Designing a minibinder against an SprT-like domain-containing protein from Comamonadaceae

Target sequence: MLKMRVYPEAWRGKKHLYVDVRVFRDRKAMHRDIKSGHFGPANNCHGQCSGIAHYDKRGKLTGKFAIMWLNAEDLRAKPAEIVAHESIHAAMRHMKNKSVDLSDMAGEEALCYCAGSMTQQINDRLYRAKVFA

Starting binder, 93 residues: SLEEIYRELAEEYERIKREIEENKDDPEKVEELRKEALRIIEEIKKILNERGKEMSYSLRNRYEDLLEAFARLVAQNAPDGSPDVEMVAVNYH

Predicted starting complex, target first:
């Protein structure tokens, strides 16, 4: 299993909020982790993103606002589609958490920058880890 | 109805929050109330997972906001050394 943190605000130099990205060898291992964590039945076999609120033991909201599950087998078959799809889910969660008005052009641009940045961060890490080899 | 269930859970949030404040000097009572909130968190997660497709976007957002309110309440009243609290708001596929 490969783990990484990706940051929706990295494009503007901020890394206080992040997605916990977990990459498994195959779909079975991915679904097993989803089920063991009580994130519902694994009814999407290619990937999943769950929005969360994660509080530390002092009651302070931590930076983890989503968990993303990926697997190498499906990534090799559809690398751009899966990563972009799940990154857009994470970016939408981030916009909601920040109360961004998506009917406003600035809000739409923020969504686009966050989604694109997280897609790039994930793909760079996957290439460095030789997932696509 | 899902709207009526939401109202009942929101009332439980306000009750638990109030009772924790009223009993802040009684650690056993606070922990009992915190465990009650944890059970409600699991109930909200189950509702969102099993019946979320029946909800309007607005109602789903209200359930998610309530889930996060309970999560904050639980975390704020955790004893020292307690593990972090992780809550699920929405699953995307």
């Amino acid at each position: 299993m490969l783990k990484m943190r990706v940051y929706p605000e990295a494009w503007r130099g901020k890394k206080h909020l992040y997605v916990d990205v977990r990459v498994f060898r195959d779909r079975k291992a991915m679904h097993r982790d989803i089920k063991s964590g009580h994130f519902g039945p694994a009814n999407n076999c290619h990937g999943q993103c769950s929005g969360i609120a994660h509080y530390d033991k002092r009651g302070k909201l931590t930076g983890k606002f989503a968990i993303m599950w990926l697997n190498a087998e499906d990534l090799r078959a559809k690398p751009a589609e899966i990563v972009a799809h799940e990154s857009i889910h994470a970016a939408m969660r981030h916009m909601k958490n920040k109360s961004v008005d998506l009917s406003d052009m600035a809000g739409e641009e923020a969504l686009c920058y966050c989604a694109g940045s997280m897609t790039q961060q994930i793909n760079d890490r996957l290439y460095r880890a030789k997932v696509f080899a | 109805s899902l709207e009526e269930i939401y109202r009942e859970l929101a009332e439980e949030y306000e009750r638990i929050k109030r009772e924790i404040e009223e009993n802040k000097d009684d650690p056993e009572k606070v922990e009992e109330l915190r465990k009650e909130a944890l059970r409600i968190i699991e109930e909200i997660k189950k509702i969102l997972n099993e019946r979320g497709k029946e909800m309007s976007y607005s109602l789903r957002n209200r359930y998610e906001d309530l889930l996060e309110a309970f999560a904050r309440l639980v975390a704020q009243n955790a004893p020292d050394g307690s593990p972090d609290v992780e809550m699920v708001a929405v699953n995307y596929h």

The site on the target included a strand running from Gln48 to Tyr55 and a helical surface formed by His89, Met92, Arg93, Met95, Lys96 and Asn97. Around these lay the loop residues Phe39, Gly40, Asp56 to Gly59, Val100 and Leu102. All structures and binding outcomes here came from computation, and none was measured. Each round mutated the best design so far, the incumbent, and was judged against it. The starting binder, the first incumbent, could not be placed on the target with confidence.

Round 1 combined Glu64Asp, Gln76Asn and Glu86Tyr, and the modelled interface deteriorated. The first two shortened side chains in the binder's third helix, while the third replaced an acid with an aromatic ring in its strand. Neither design had a reliable placement, so there were no contacts to explain the difference. The starting binder remained the incumbent.

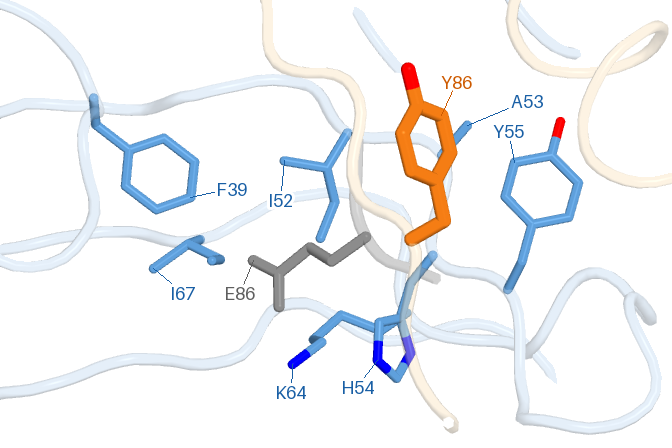
Glu86Tyr near target Ile52 to Tyr55, with the old side chain gray, the new one orange and target residues blue. Only one of the repeated predictions is pictured each time, with dashes for its possible hydrogen bonds; some don't hold up in repeat predictions, and the text doesn't count them.

Round 2 tried Val85Gly, Glu86Tyr and Ala89Gly, and the modelled interface improved greatly. The binder now had a defined position, with its strand hydrogen-bonded alongside the target's. Binder Tyr86 paired backbone to backbone with target Tyr55. Gly85, in the preceding loop, lay lightly against target Tyr55, Asp56 and Lys57, and Gly89, within the strand, grazed target Phe39, Gly51 and Ile52. Removing two side chains may have let the backbones approach, and tyrosine suits a strand better than glutamate does. No mutation was tested alone, though, and Glu86Tyr had not given a placement with its round 1 partners. All three passed into the new incumbent.

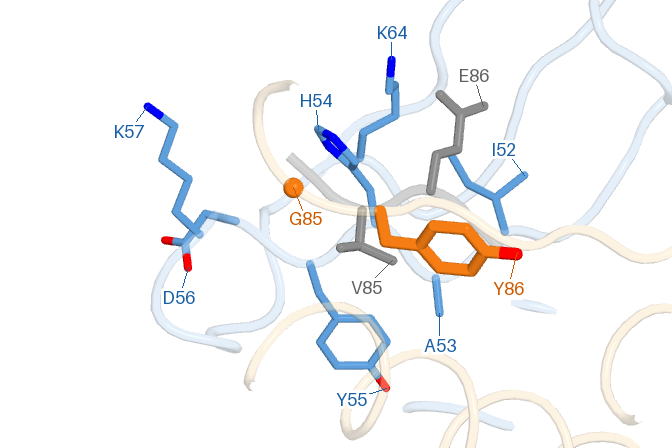
Glu86Tyr and Val85Gly beside target Ile52 to Lys57.

In round 3, Glu64Lys made the modelled interface deteriorate sharply. Glu64, in the binder's third helix, had formed salt bridges with target Arg93 and Lys96. Lysine put a positive charge opposite two others, and the variant could no longer be placed reliably. Lost attraction and added repulsion were the likely causes, and the mutation was dropped.

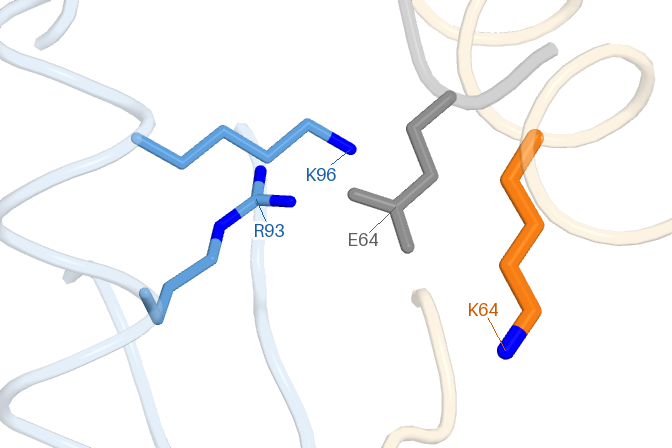
Glu64Lys with target Arg93 and Lys96.

Round 4 tested Asn91Phe, and the modelled interface deteriorated. Asn91, in the binder's strand, had hydrogen-bonded to target Gln48, Ser50 and the backbone of Phe39. The phenylalanine ring rested against target Gly40 and Gln48 but could make none of those bonds. Binder Tyr92 also lost its backbone bond to target Cys49, and binder Met87 lost contact with target Phe39 and Ile67. A new hydrogen bond from binder Glu68 to target Tyr55 evidently did not compensate, so Asn91 stayed.

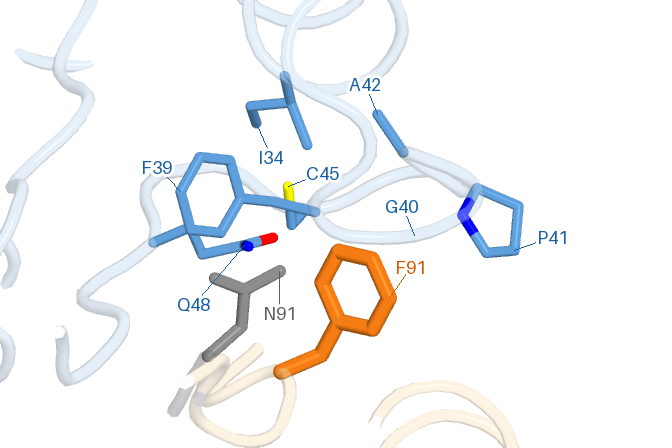
Asn91Phe near target Phe39, Gly40 and Gln48, with the old binder laid onto the new pose.

Round 5 brought together Glu64Lys, Ala71Asn and Tyr86Arg, with a large deterioration of the modelled interface. In the incumbent, helix residue Ala71 had sat against target Tyr55, and Tyr86 had paired with that same residue's backbone. The variant had no dependable placement and was discarded. Since Glu64Lys had done as much by itself, the round said little about the other two mutations.

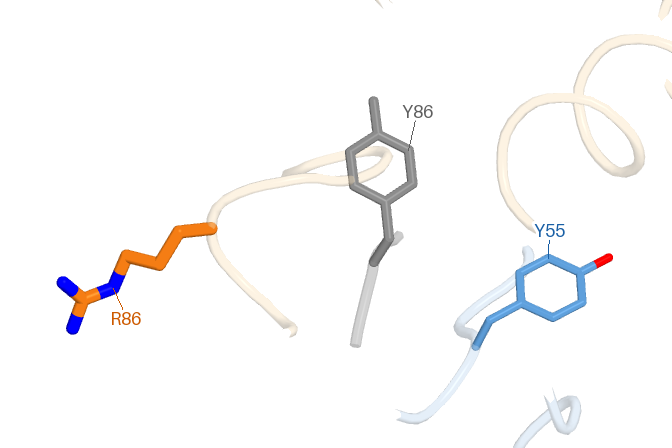
Tyr86Arg beside target Tyr55, with the variant laid onto the earlier design's pose.

With Asn91Arg in round 6, the modelled interface deteriorated. Arginine hydrogen-bonded to the backbone of target Pro41 and leaned on Gln48, giving up the asparagine's bonds to Phe39, Gln48 and Ser50. Together with round 4, this suggested that the spot suited a short amide, able both to donate and to accept hydrogen bonds, better than a large side chain, polar or not. The incumbent was unchanged.

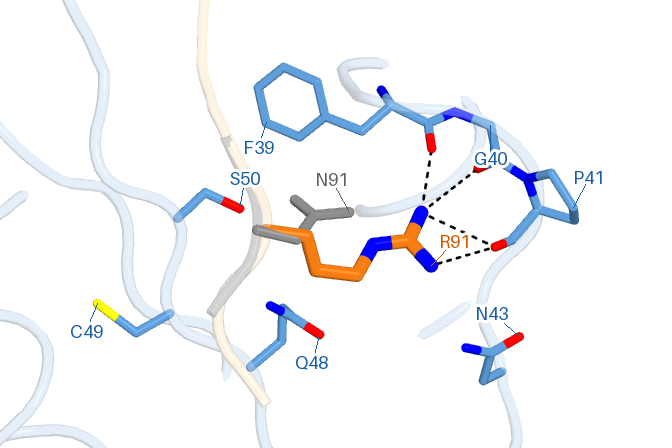
Asn91Arg among target Phe39, Pro41, Gln48 and Ser50.

Round 7 introduced Lys45Pro, Arg72Pro and Tyr86Asp, and the modelled interface deteriorated badly. Lys45, in the binder's second helix, had only brushed target His38, while Arg72, in the third, had lain against target Tyr55. Proline lacks the backbone hydrogen that a helix uses, and aspartate is a poor strand former for a position that paired with Tyr55. Any of the three could have cost the binder its defined position, and none was kept.

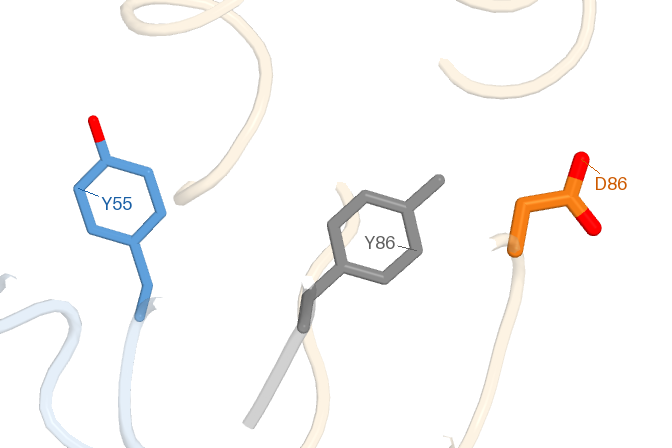
Tyr86Asp beside target Tyr55, with the variant laid onto the earlier design's pose.

Round 8 made the single mutation Val90Ser, which caused a large deterioration of the modelled interface. Binder Val90 had paired backbone to backbone with target Gly51, and the variant could not be docked with confidence. Serine has the same backbone groups, so the effect was probably indirect: a branched, nonpolar valine favors an extended strand and may have held those groups in line. Valine was retained.

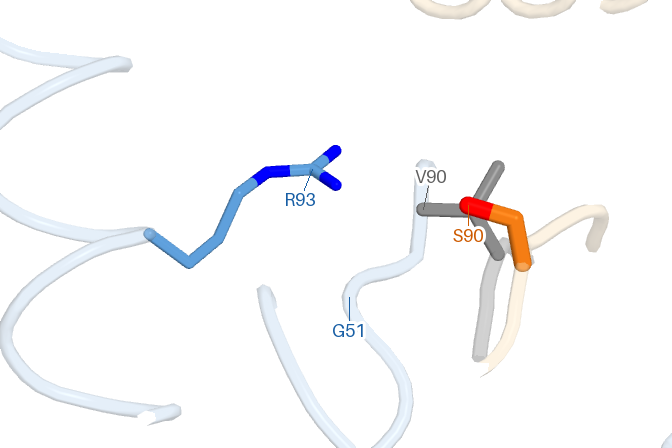
Val90Ser with target Gly51 and Arg93.

The mutations of round 9 were Asn61Met, Asp65Glu and Glu68Ala, and the modelled interface deteriorated severely. All lay on one face of the binder's third helix. Asn61 had touched target Lys96, Asp65 had formed a salt bridge with it, and Glu68 had bridged to target Arg93 while contacting Ala53. No reliable placement survived, and the set was rejected. Removing the charge at 68 was a plausible cause, given round 3, but it was not separated from the other changes.

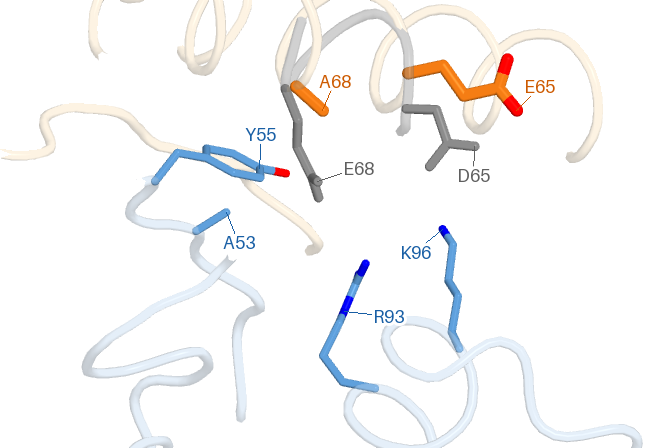
Glu68Ala and Asp65Glu with target Ala53, Tyr55, Arg93 and Lys96.

Round 10 combined Pro83Glu, Val88Trp and Asn91Thr, and a steep deterioration of the modelled interface followed. The binder's loop residue Pro83 had been only just in reach of target Lys57, but strand residue Val88 had paired with the backbone of target Ala53. Tryptophan may have been too bulky there, and threonine may have failed to reproduce the hydrogen bonds of Asn91. The variant's position was too uncertain to tell, and the incumbent stood.

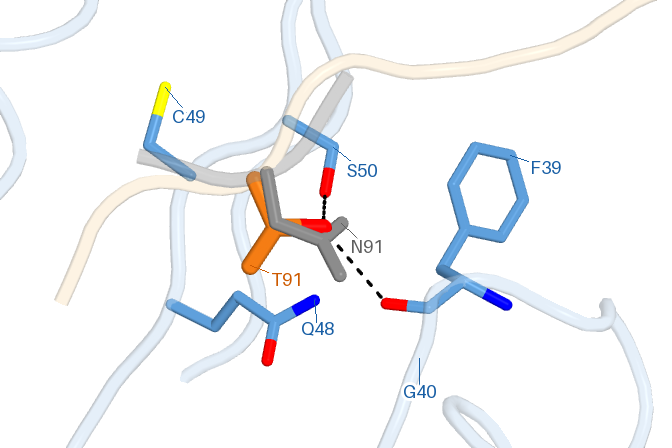
Asn91Thr near target Phe39, Gln48 and Ser50.

In round 11, Gln76Ile improved the modelled interface. Gln76, in the binder's third helix, had rested against target Gly59, whereas isoleucine made only glancing contact along the target loop from Asp56 to Gly59. These contacts did not explain the gain. A less flexible, nonpolar side chain may have steadied this part of the binder. The variant became the incumbent.

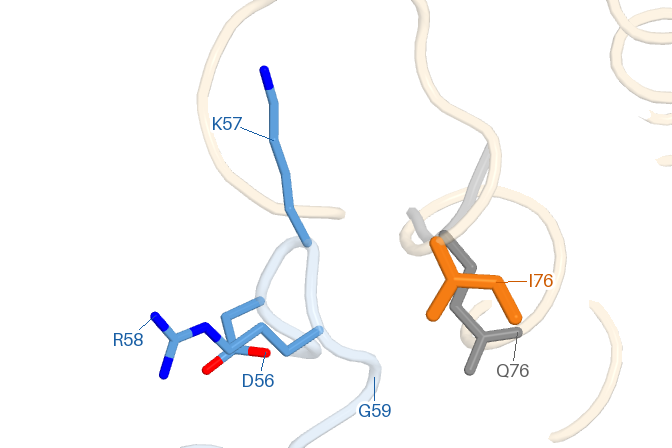
Gln76Ile beside target Asp56, Lys57, Arg58 and Gly59.

Round 12 applied Tyr57Ile, Pro79Asn and Val88Met, and the modelled interface deteriorated greatly. Binder Tyr57, in the third helix, had lightly touched target Met92, and binder Pro79, in a loop, had skimmed target Lys57. Val88 had been part of the strand pairing, opposite target Ala53. As in round 10, a variant without that valine had no trustworthy placement, although both times two other mutations shared the possible blame. Nothing was carried forward.

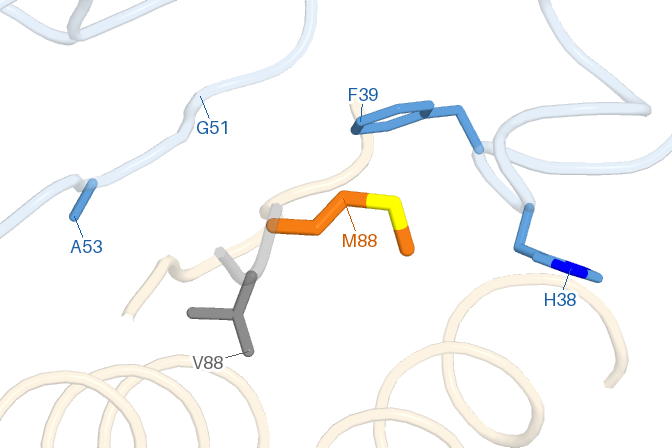
Val88Met with target His38, Phe39, Gly51 and Ala53.

For round 13 the mutations were Ile76Ala, Met87Phe and Tyr92Trp, and the modelled interface suffered a large deterioration. Met87, in the binder's strand, had nestled among target Phe39, Ile52, His54 and Ile67. Binder Tyr92 had paired with the backbone of target Cys49 and lain against Cys49, Ser50, Gly51, His89 and Arg93. Bigger, rigid rings may not have fitted these enclosed spots, while alanine removed the side chain adopted in round 11. The variant could not be positioned reliably and was set aside, with the cause unresolved.

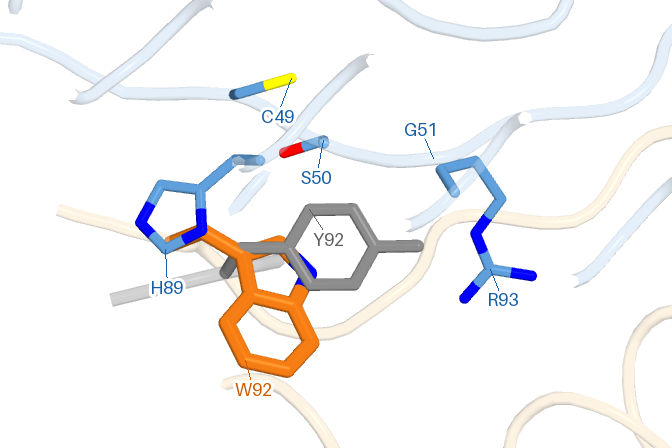
Tyr92Trp among target Cys49, Ser50, Gly51, His89 and Arg93.

Ser82Asp, in round 14, left the modelled interface essentially unchanged. Ser82, in the binder's loop, had a backbone hydrogen bond to target Lys57, and the aspartate only grazed that lysine, forming no salt bridge. Meanwhile binder Ile76 settled against target Arg58, and binder Asp84 gained a backbone hydrogen bond to target His54. The gains and the loss appeared to cancel, and the incumbent kept its serine.

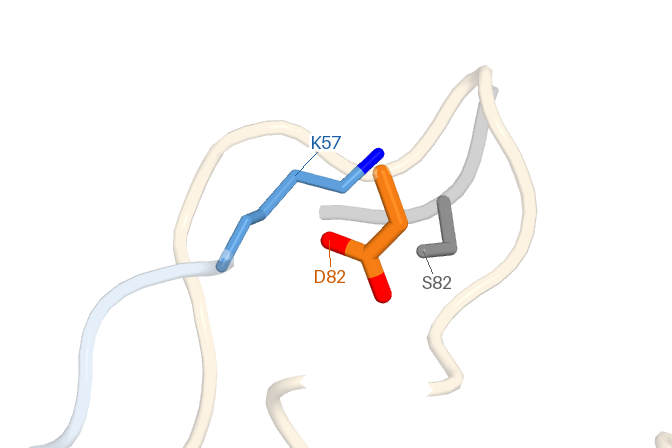
Ser82Asp beside target Lys57.

Round 15 tested Asn61Trp, and the modelled interface improved by a wide margin. Asn61, in the binder's third helix, had reached only target Lys96, but tryptophan spread across Met95, Lys96 and Leu102. Its broad ring probably helped by covering two hydrophobic side chains and the nonpolar stem of the lysine. Nearby, binder Glu64 exchanged its salt bridge with Lys96 for simple packing, binder Glu68 gained a bridge to that lysine, and binder Tyr92 gained a hydrogen bond to target Arg93. This design took over as incumbent.

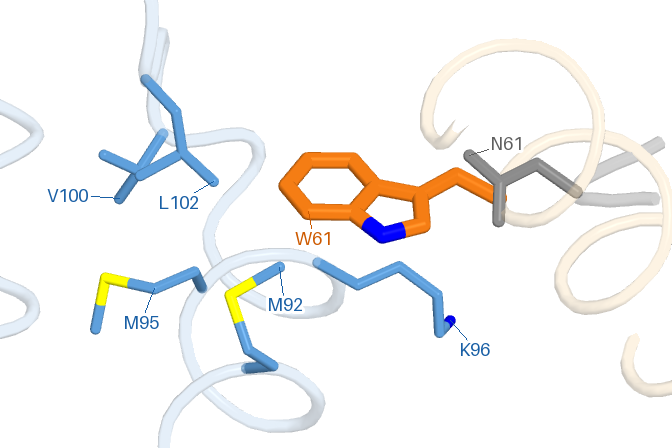
Asn61Trp with target Met92, Met95, Lys96, Val100 and Leu102.

Round 16 combined Asp65Trp, Arg72Phe and Ala75Asp in the binder's third helix, and the modelled interface deteriorated heavily. Tryptophan removed the charge that had bridged to target Lys96. Phenylalanine could not make the hydrogen bond from Arg72 to the backbone of target Gly59, and aspartate put a charge where Ala75 had met the ring of target Tyr55. Each might have contributed to the loss of a credible placement, and all were dropped.

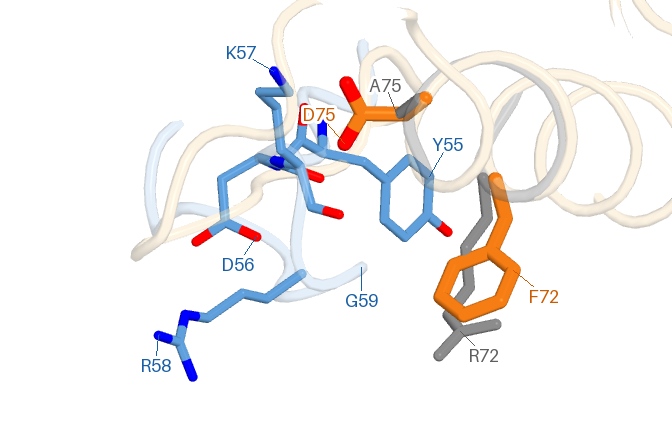
Arg72Phe and Ala75Asp near target Tyr55 to Gly59, with the variant laid onto the earlier design's pose.

In round 17, Ala75Leu produced a large deterioration of the modelled interface. Leucine kept the alanine's contact with target Tyr55 and also reached Gly59. However, binder Glu68 and Ala71 no longer lay against Tyr55, and binder Arg72 lost its hydrogen bond to Gly59. New contacts from binder Met87 to target Ile67, and from binder Asn91 to target Phe39 and Gln48, did not make up for this. The larger side chain seemed to wedge the helix away from the tyrosine, and alanine stayed.

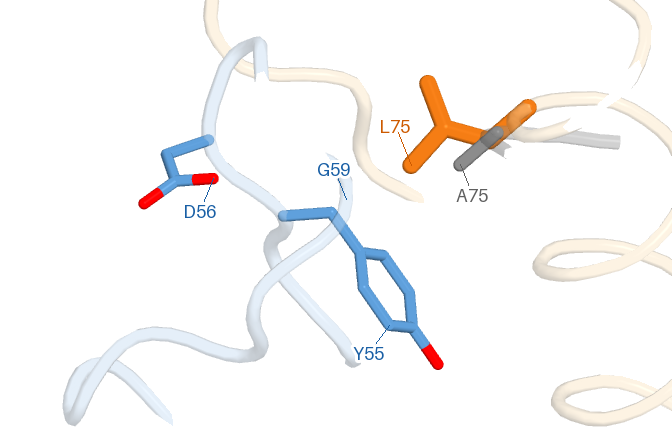
Ala75Leu with target Tyr55, Asp56 and Gly59.

The best design overall was the one from round 15, carrying Asn61Trp, Gln76Ile, Val85Gly, Glu86Tyr and Ala89Gly. Its modelled interface was greatly improved over the start and was predicted with confidence.

Final binder: SLEEIYRELAEEYERIKREIEENKDDPEKVEELRKEALRIIEEIKKILNERGKEMSYSLRWRYEDLLEAFARLVAINAPDGSPDGYMVGVNYH

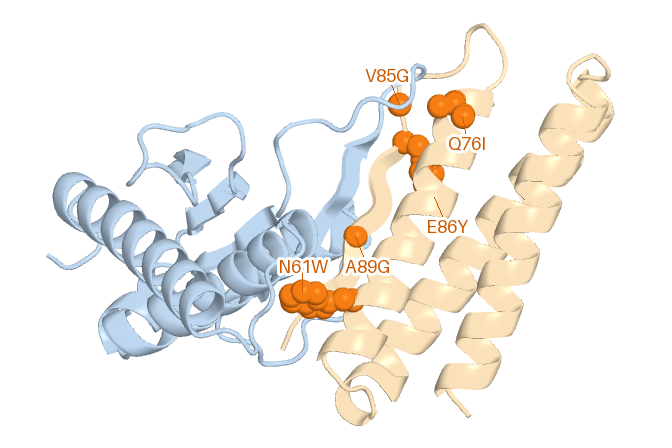
The whole final complex, with the target pale blue, the binder pale orange and side chains that differ from the start as orange spheres.

The predictions favored a binder that met this target with both a strand and a helix. In the strand, binder Tyr86, Val88, Val90 and Tyr92 paired with the backbones of target Tyr55, Ala53, Gly51 and Cys49. Strand-forming side chains suited these positions, most clearly valine at 90, and the glycines at 85 and 89 arrived with the pairing, though neither was tested alone. Binder Met87 supplied flexible nonpolar packing against target Phe39, Ile52 and His54, and position 91 did best with a short amide facing target Phe39, Gln48 and Ser50.

Along the binder's helix, the predictions favored a large aromatic at 61 over target Met95 and Leu102, and acids at 64, 65 and 68 facing target Arg93 and Lys96. They also favored small residues at 71 and 75 against target Tyr55, arginine at 72 reaching target Gly59, and isoleucine over glutamine at 76. Of these, the choices at 65, 68, 71 and 72 rested only on contacts and combined mutations. The clearest things to avoid were a positive charge at 64, added bulk at 75, serine at 90 and a large side chain at 91.